# Side-chain swaps in a minibinder for a Spiroplasma protein

The target is Spiroplasmavirus-related protein, from Spiroplasma.

Target sequence: MQNNQKEQQQIVNYVLKMISLKTVDLKLLNRNITEQDVINYLLKIILVDKKIIDVSDAAYYIFNIKLNRIIEFMNNQKITDPDLSLDDFKDMFIKS

Starting binder: NEEPSSFFSKEKAIKILNKAIKELRKKIKEIEENGGDEDSEYYIEAKELLEFLISKLKAKLNQ

Co-folded model of the target and the binder:
Amino acid sequence: MQNNQKEQQQIVNYVLKMISLKTVDLKLLNRNITEQDVINYLLKIILVDKKIIDVSDAAYYIFNIKLNRIIEFMNNQKITDPDLSLDDFKDMFIKS
Amino acid sequence: NEEPSSFFSKEKAIKILNKAIKELRKKIKEIEENGGDEDSEYYIEAKELLEFLISKLKAKLNQ
Repeated sequence: MQNNQKEQQQIVNYVLKMISLKTVDLKLLNRNITEQDVINYLLKIILVDKKIIDVSDAAYYIFNIKLNRIIEFMNNQKITDPDLSLDDFKDMFIKS
Repeated sequence: NEEPSSFFSKEKAIKILNKAIKELRKKIKEIEENGGDEDSEYYIEAKELLEFLISKLKAKLNQ
């Protein structure tokens, strides 16, 4: 019964590592990109109305973030749009 | 079978994981070969993620 919750928590933890590593890679190309920008881009654009059930879903979308697309998103994001936290990201995987 | 499934078939998921593993190995190798910081958080986390992805690939191959 609890194995699915442990596996989901493990997947969430490693997806956050993917995001952190991708952010570093993107910063090498554009130093203004932050981890918050990557999270906002994933949640508001890439993963809208989607669930990450398997690590391959996350790997596909995170490793394939294109520099020009995330920059375009950052330029178009309005101040009125709220930032999403890592806690918001975790809520896509775990319900208590 | 009642839970939402991955967007990808088993075969596609295997290809995705193989590609991610290959890219991550390349990043790790670049650090090791260029005298990069193997105590850095990036290197340590990259190695941990690599092991995790390999474990998940093996699990899919055994399904």

Every structure and effect described here is computed rather than measured, and rests on how a structure prediction model rates the interface.

## E45->S, E48->D and F52->L

What happens when three side chains on the binder's second helix get smaller?

Prediction: A large loss is expected, and the variant cannot be placed reliably. In the starting design, our template, F52 lies against target Q10, I11, Y14 and V55, while E48 forms a salt bridge with target K17. Shorter replacements may fail to reach these partners.

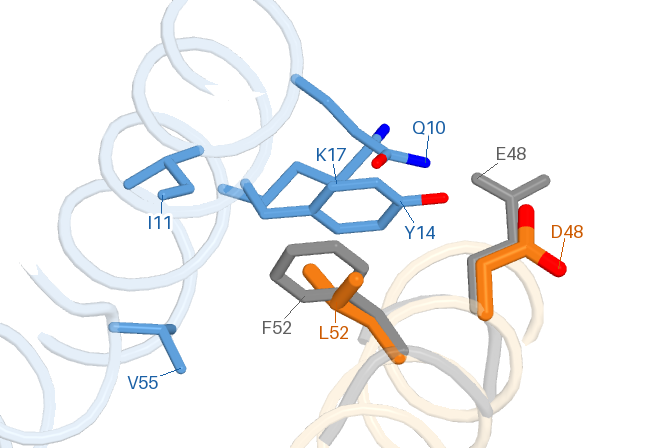
F52->L and E48->D laid onto the template's pose, with old side chains gray, new ones orange, and target Q10, I11, Y14, K17 and V55 blue. These views use one predicted model apiece and draw its polar contacts as dashes; the text follows the consensus of the predictions, so the two can differ.

## F7->D and I16->W

How does the first helix take an acid at position 7 and tryptophan at 16?

Prediction: The pair is expected to hurt badly, leaving no dependable binding arrangement. Aspartate removes a ring that rests on target K50 and Y61, and tryptophan may fit poorly where I16 meets target S56, A59 and Y60.

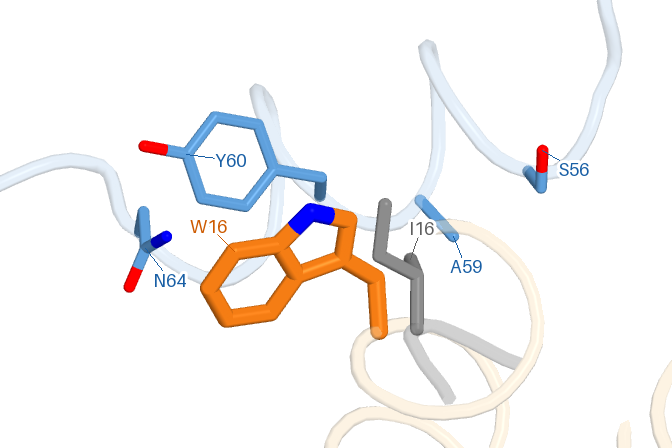
I16->W beside target S56, A59, Y60 and N64.

## E3->Q, F7->V and Y42->K

What if two aromatics become valine and lysine, with glutamine in the opening loop?

Prediction: This is expected to be a weaker binder. V7 keeps the backbone hydrogen bond to target D57 but loses target K50 and Y61. K42 finds polar partners in target S20 and E35, which may not repay the loss of tyrosine's contacts with target L21 and D25.

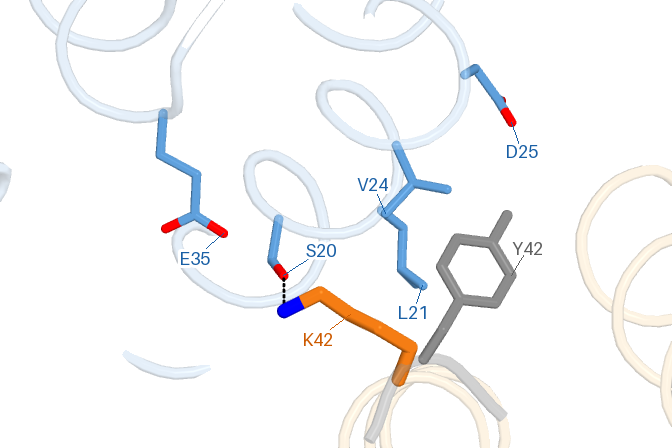
Y42->K with target S20, L21, V24, D25 and E35.

## F8->A, L53->V and K60->Y

What comes of trimming two hydrophobic residues and putting tyrosine at position 60?

Prediction: These swaps are predicted to be strongly deleterious. The variant's placement is uncertain, but it lacks both the ring that covers target D57 and Y60 and the charge that pairs with target D54. Either could matter.

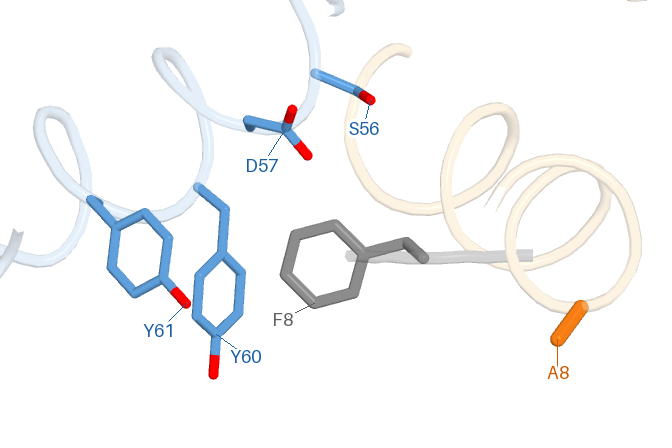
F8->A laid onto the template's pose, near target S56, D57, Y60 and Y61.

## E23->M, E45->I and E51->D

How does the binder fare when three glutamates become methionine, isoleucine and aspartate?

Prediction: The step is expected to enhance affinity, and the variant becomes the template. E23 and E45 only graze the target, whereas M23 settles against target F63 and I45 against target K17 and L21. Nonpolar side chains probably suit these carbon-rich surfaces, including the lysine's long stem. Position 51 has no lasting contact before or after.

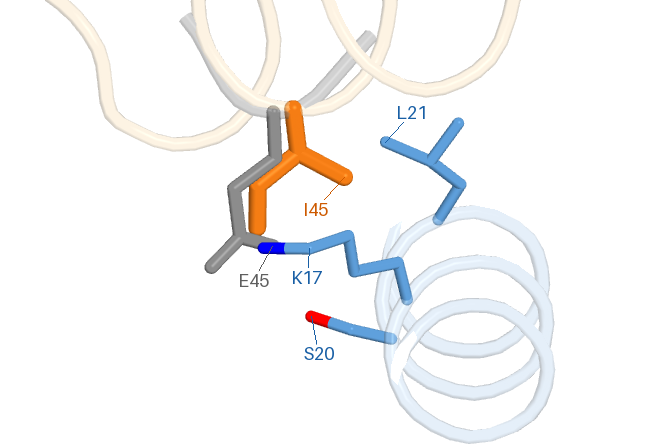
E45->I next to target K17, S20 and L21.

## F7->P and K56->N

What do proline at position 7 and asparagine at 56 do?

Prediction: They are predicted to be neutral, so the template stays. P7 loses the contact with target K50 and the backbone hydrogen bond to target D57. N56 gives up a salt bridge with target E7 but still touches target V55. The lost interactions appear dispensable here.

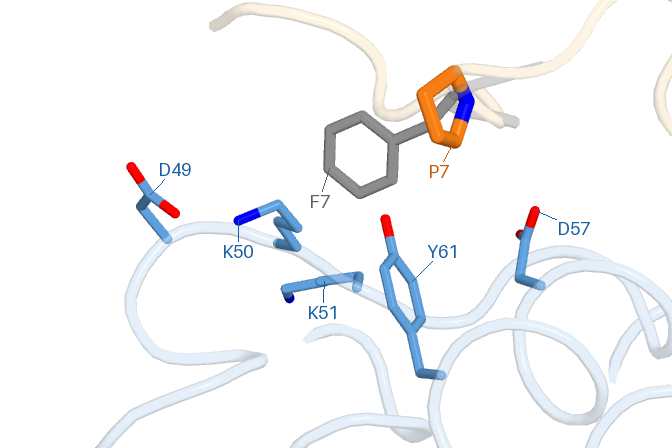
F7->P among target D49, K50, K51, D57 and Y61.

## F7->T, F8->G and F52->E

What if threonine, glycine and glutamate replace the binder's phenylalanines?

Prediction: The result is a large predicted loss. Positions 7 and 8 disengage, giving up target K50, D57, Y60 and Y61. E52 hydrogen-bonds to target Y14 but leaves target Q10, I11 and V55. A polar bond seems a poor exchange for so much aromatic packing.

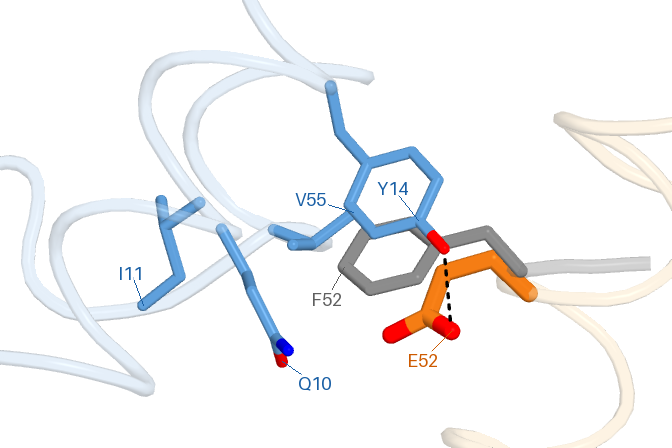
F52->E with target Q10, I11, Y14 and V55.

## M23->R, Y42->F and I45->E

How do charges at positions 23 and 45 combine with removing the hydroxyl at 42?

Prediction: They are expected to reduce affinity. R23 gains hydrogen bonds to target N64 and the backbone of target F63. However, F42 cannot make tyrosine's hydrogen bond to target D25, and E45 merely skims target K17 and L21. Those losses probably outweigh the new bonds.

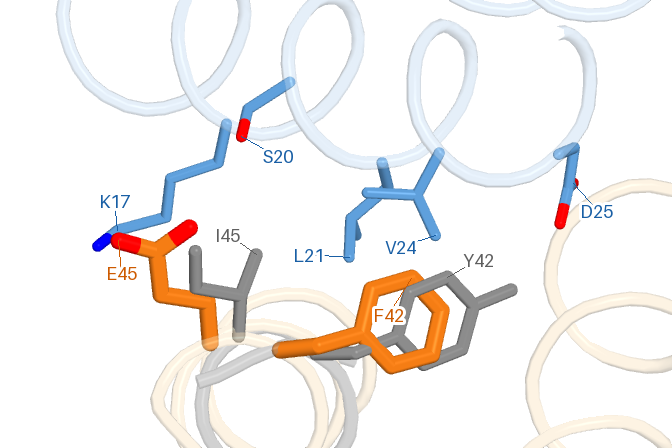
Y42->F and I45->E along target K17, S20, L21, V24 and D25.

## F7->L, L17->Q and F52->V

What follows when two rings turn aliphatic and position 17 turns polar?

Prediction: The combination is expected to hurt. The binder shifts, L7 holds no lasting contact, and V52 retains only target Y14 from the patch that phenylalanine covers. Q17 adds a hydrogen bond to target S56, apparently too little to compensate.

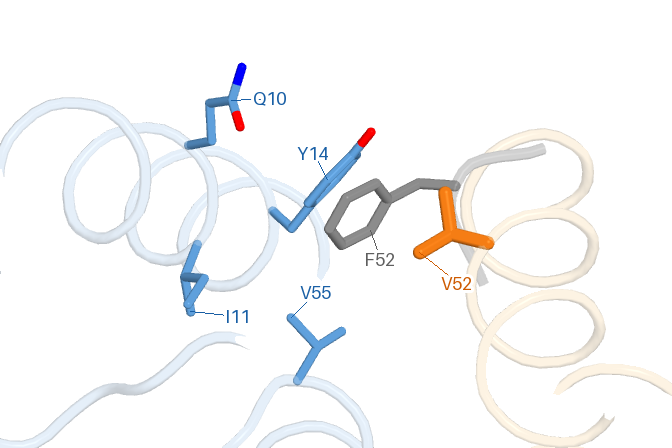
F52->V beside target Q10, I11, Y14 and V55.

## Y42->V, E48->Q and L49->W

How does the second helix respond to valine, glutamine and tryptophan?

Prediction: A much weaker binder is expected, with no trustworthy placement. The swaps remove the hydroxyl that bonds to target D25 and the charge that pairs with target K17. Tryptophan may also overfill the space L49 occupies among target Y14, M18 and L21.

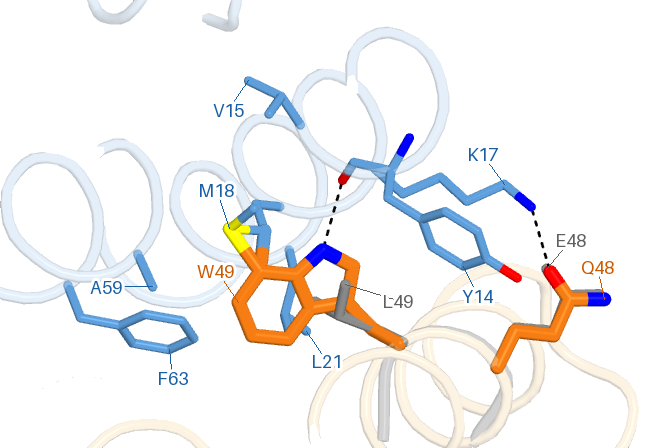
L49->W and E48->Q near target Y14, K17, M18, L21 and F63.

## I45->N and K56->V

What if position 45 becomes polar and position 56 nonpolar?

Prediction: Affinity is expected to stay about level, and the template is kept. N45 still lies against target K17 and L21 and adds a hydrogen bond to that lysine, so close contact may matter more here than strict hydrophobicity. V56 keeps target V55 while dropping the salt bridge to target E7.

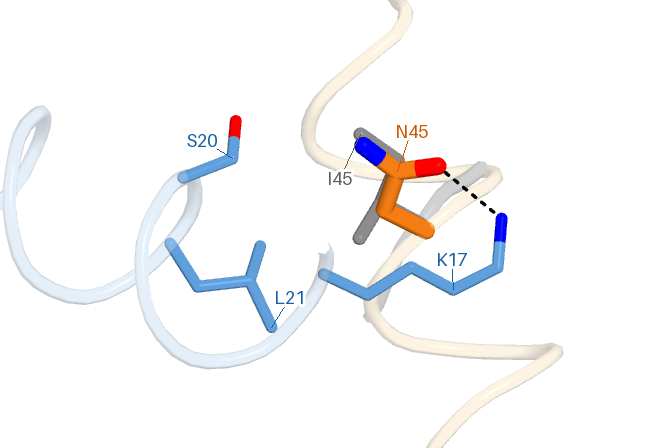
I45->N with target K17, S20 and L21.

## E2->P, E3->L and S5->G

What do proline, leucine and glycine do near the binder's N-terminus?

Prediction: They are predicted to be beneficial, and all three enter the template. The contacts do not explain why. Loop positions 2 and 3 have no stable partner in either design, and position 5, in the first helix, only brushes target I53 in both.

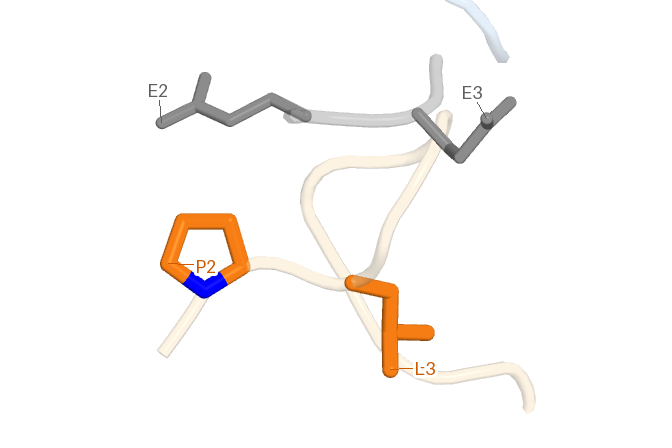
E2->P and E3->L, with the old binder laid onto the new pose and no target residue near enough to draw.

## S9->T, A20->T and K56->Q

What is the effect of two threonines in the first helix and glutamine in the second?

Prediction: The step is predicted to be neutral and is not carried forward. Position 9 stays out of contact. T20 keeps alanine's partner, target F63, and also reaches target A59. Q56 remains on target V55 without the salt bridge to target E7.

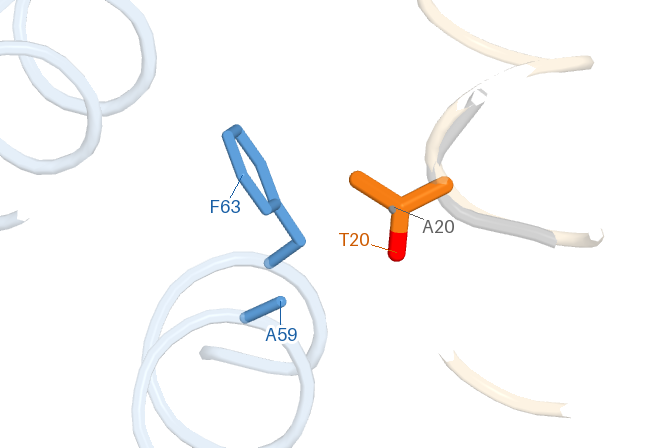
A20->T beside target A59 and F63.

## I16->V, M23->W and I45->A

What happens if position 23 grows while 16 and 45 shrink?

Prediction: This set is predicted to be deleterious. V16 adds target A59, and W23 spreads from target F63 to L21 and D25. Meanwhile, A45 hardly reaches target K17 and L21, and binder F7, F8 and Y42 each lose some packing. The small alanine, crowding by tryptophan, or both could be responsible.

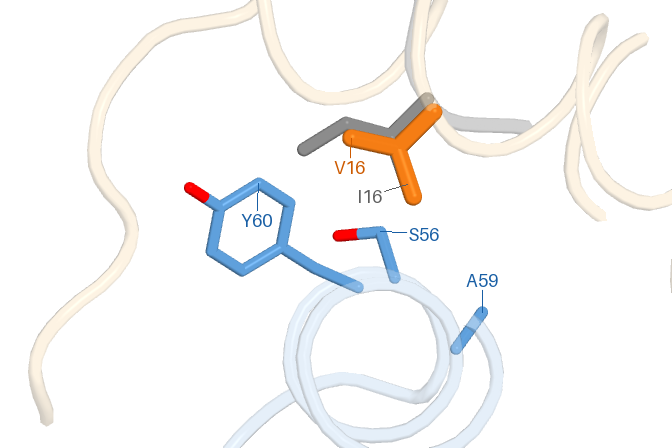
I16->V with target S56, A59 and Y60.

## A20->T and K56->Q

How do these two swaps behave when binder S9 is left alone?

Prediction: No real change in affinity is expected, and the template stands. T20 again touches target A59 and F63, and Q56 keeps target V55 while losing target E7. The matching outcome suggests that S9->T makes little difference.

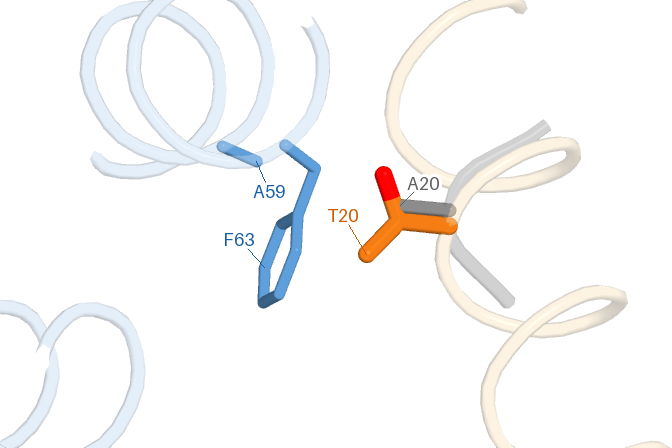
A20->T near target A59 and F63.

## F7->L, I16->F and F52->S

What if position 16 gains a ring while 7 and 52 give theirs up?

Prediction: The swaps are expected to reduce affinity sharply. L7 preserves most of the old contacts, but F16 loses target S56, and S52 loses target Q10 and V55. Serine is plausibly too small for its patch, though its effect cannot be separated from the others.

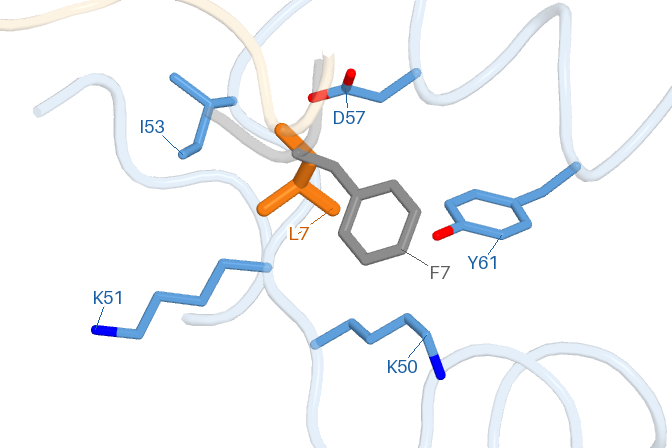
F7->L among target K50, K51, I53, D57 and Y61.

## I16->R and F52->Y

How does the binder fare with arginine at position 16 and tyrosine at 52?

Prediction: The pair is expected to help, and both swaps join the template. R16 keeps isoleucine's packing against target S56 and Y60 and adds a salt bridge with target D57, so its long stem and charged tip both seem useful. Y52 stays on target Y14 and V55 but leaves target Q10. The binder also shifts: F7 loses target K50 and its hydrogen bond to target D57, F8 leaves target Y60, and L49 gains target F63. Neither swap can take sole credit.

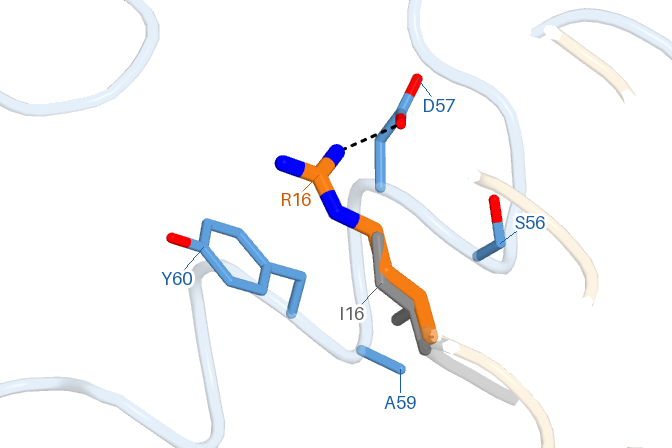
I16->R with target S56, D57, A59 and Y60.

## A13->E, L17->E and K56->D

What do three added acids do across the two helices?

Prediction: They bring a predicted loss. E13 puts a negative charge close to target D54 and D57, where alanine carries none, so repulsion is a likely cause. E17 still touches target S56, and D56 keeps target V55 and gains a hydrogen bond to target S96, seemingly without offsetting the cost.

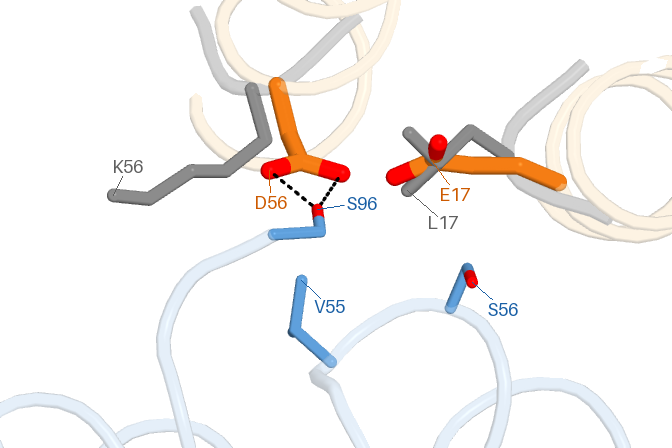
K56->D and L17->E near target V55, S56 and S96.

## L17->I and A20->H

What comes of isoleucine at position 17 and histidine at 20?

Prediction: The variant is expected to be a weaker binder. I17 keeps target S56, while H20 extends beyond target F63 to A59 and Y60. Binder L49 trades target F63 for K17 and L21, and binder A46 loses target L21. Histidine's bulk may disturb the fit, although the branching of I17 could also contribute.

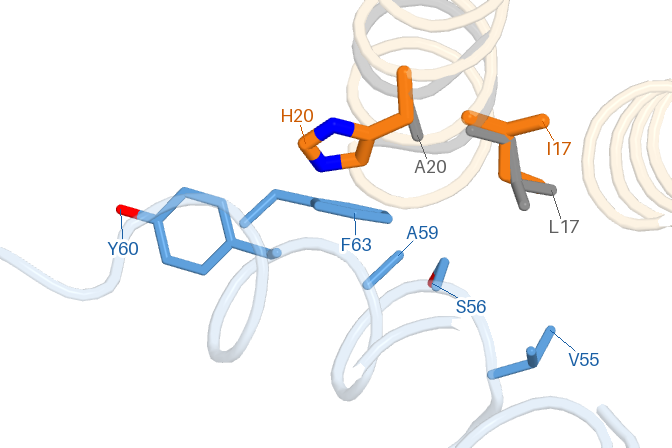
A20->H and L17->I beside target V55, S56, A59, Y60 and F63.

## The resulting design

The best design overall: NPLPGSFFSKEKAIKRLNKAIKMLRKKIKEIEENGGDEDSEYYIIAKELLDYLISKLKAKLNQ

It carries E2->P, E3->L, S5->G, I16->R, E23->M, E45->I, E51->D and F52->Y. It is expected to be a much stronger binder than the starting design, and its interface is modelled with confidence.

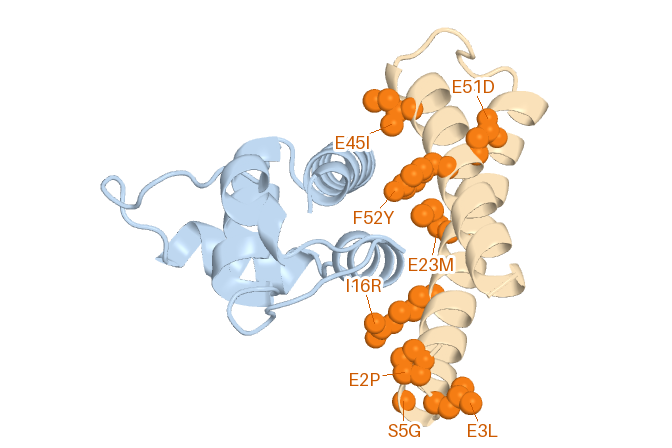
The whole final complex, with the target pale blue, the binder pale orange and side chains that differ from the start as orange spheres.

## What this target wants from a binder

The predictions favor two helices that cover the target's nonpolar surface and match the charges around it. Because the swaps come in groups, preferences at single positions are inferences.

On the binder's first helix, they favor arginine at 16, lying along target Y60 and pairing with target D57. Binder L17 rests on target S56, while methionine at 23 and a small residue at 20, alanine or threonine, meet target F63. Binder K27 adds a salt bridge to target D25.

On the second helix, they favor tyrosine at 42, with its ring on target L21 and V24 and a hydrogen bond to target D25. Position 45 needs to sit closely against target K17 and L21, as isoleucine and asparagine do. Binder E48 pairs with target K17, and binder L49 fits against target M18 and F63. Position 52 appears to need an aromatic ring over target Y14 and V55, since every variant with leucine, valine, serine or glutamate there is a predicted loss. Position 56 is more forgiving and accepts several uncharged side chains.

The predictions argue against added acids near target D54 and D57, bulky rings at binder positions 16, 20, 23 and 49, and cutting binder F8 down to alanine or glycine. They tend to favor a new polar bond only when the variant also keeps the packing at the center of the interface.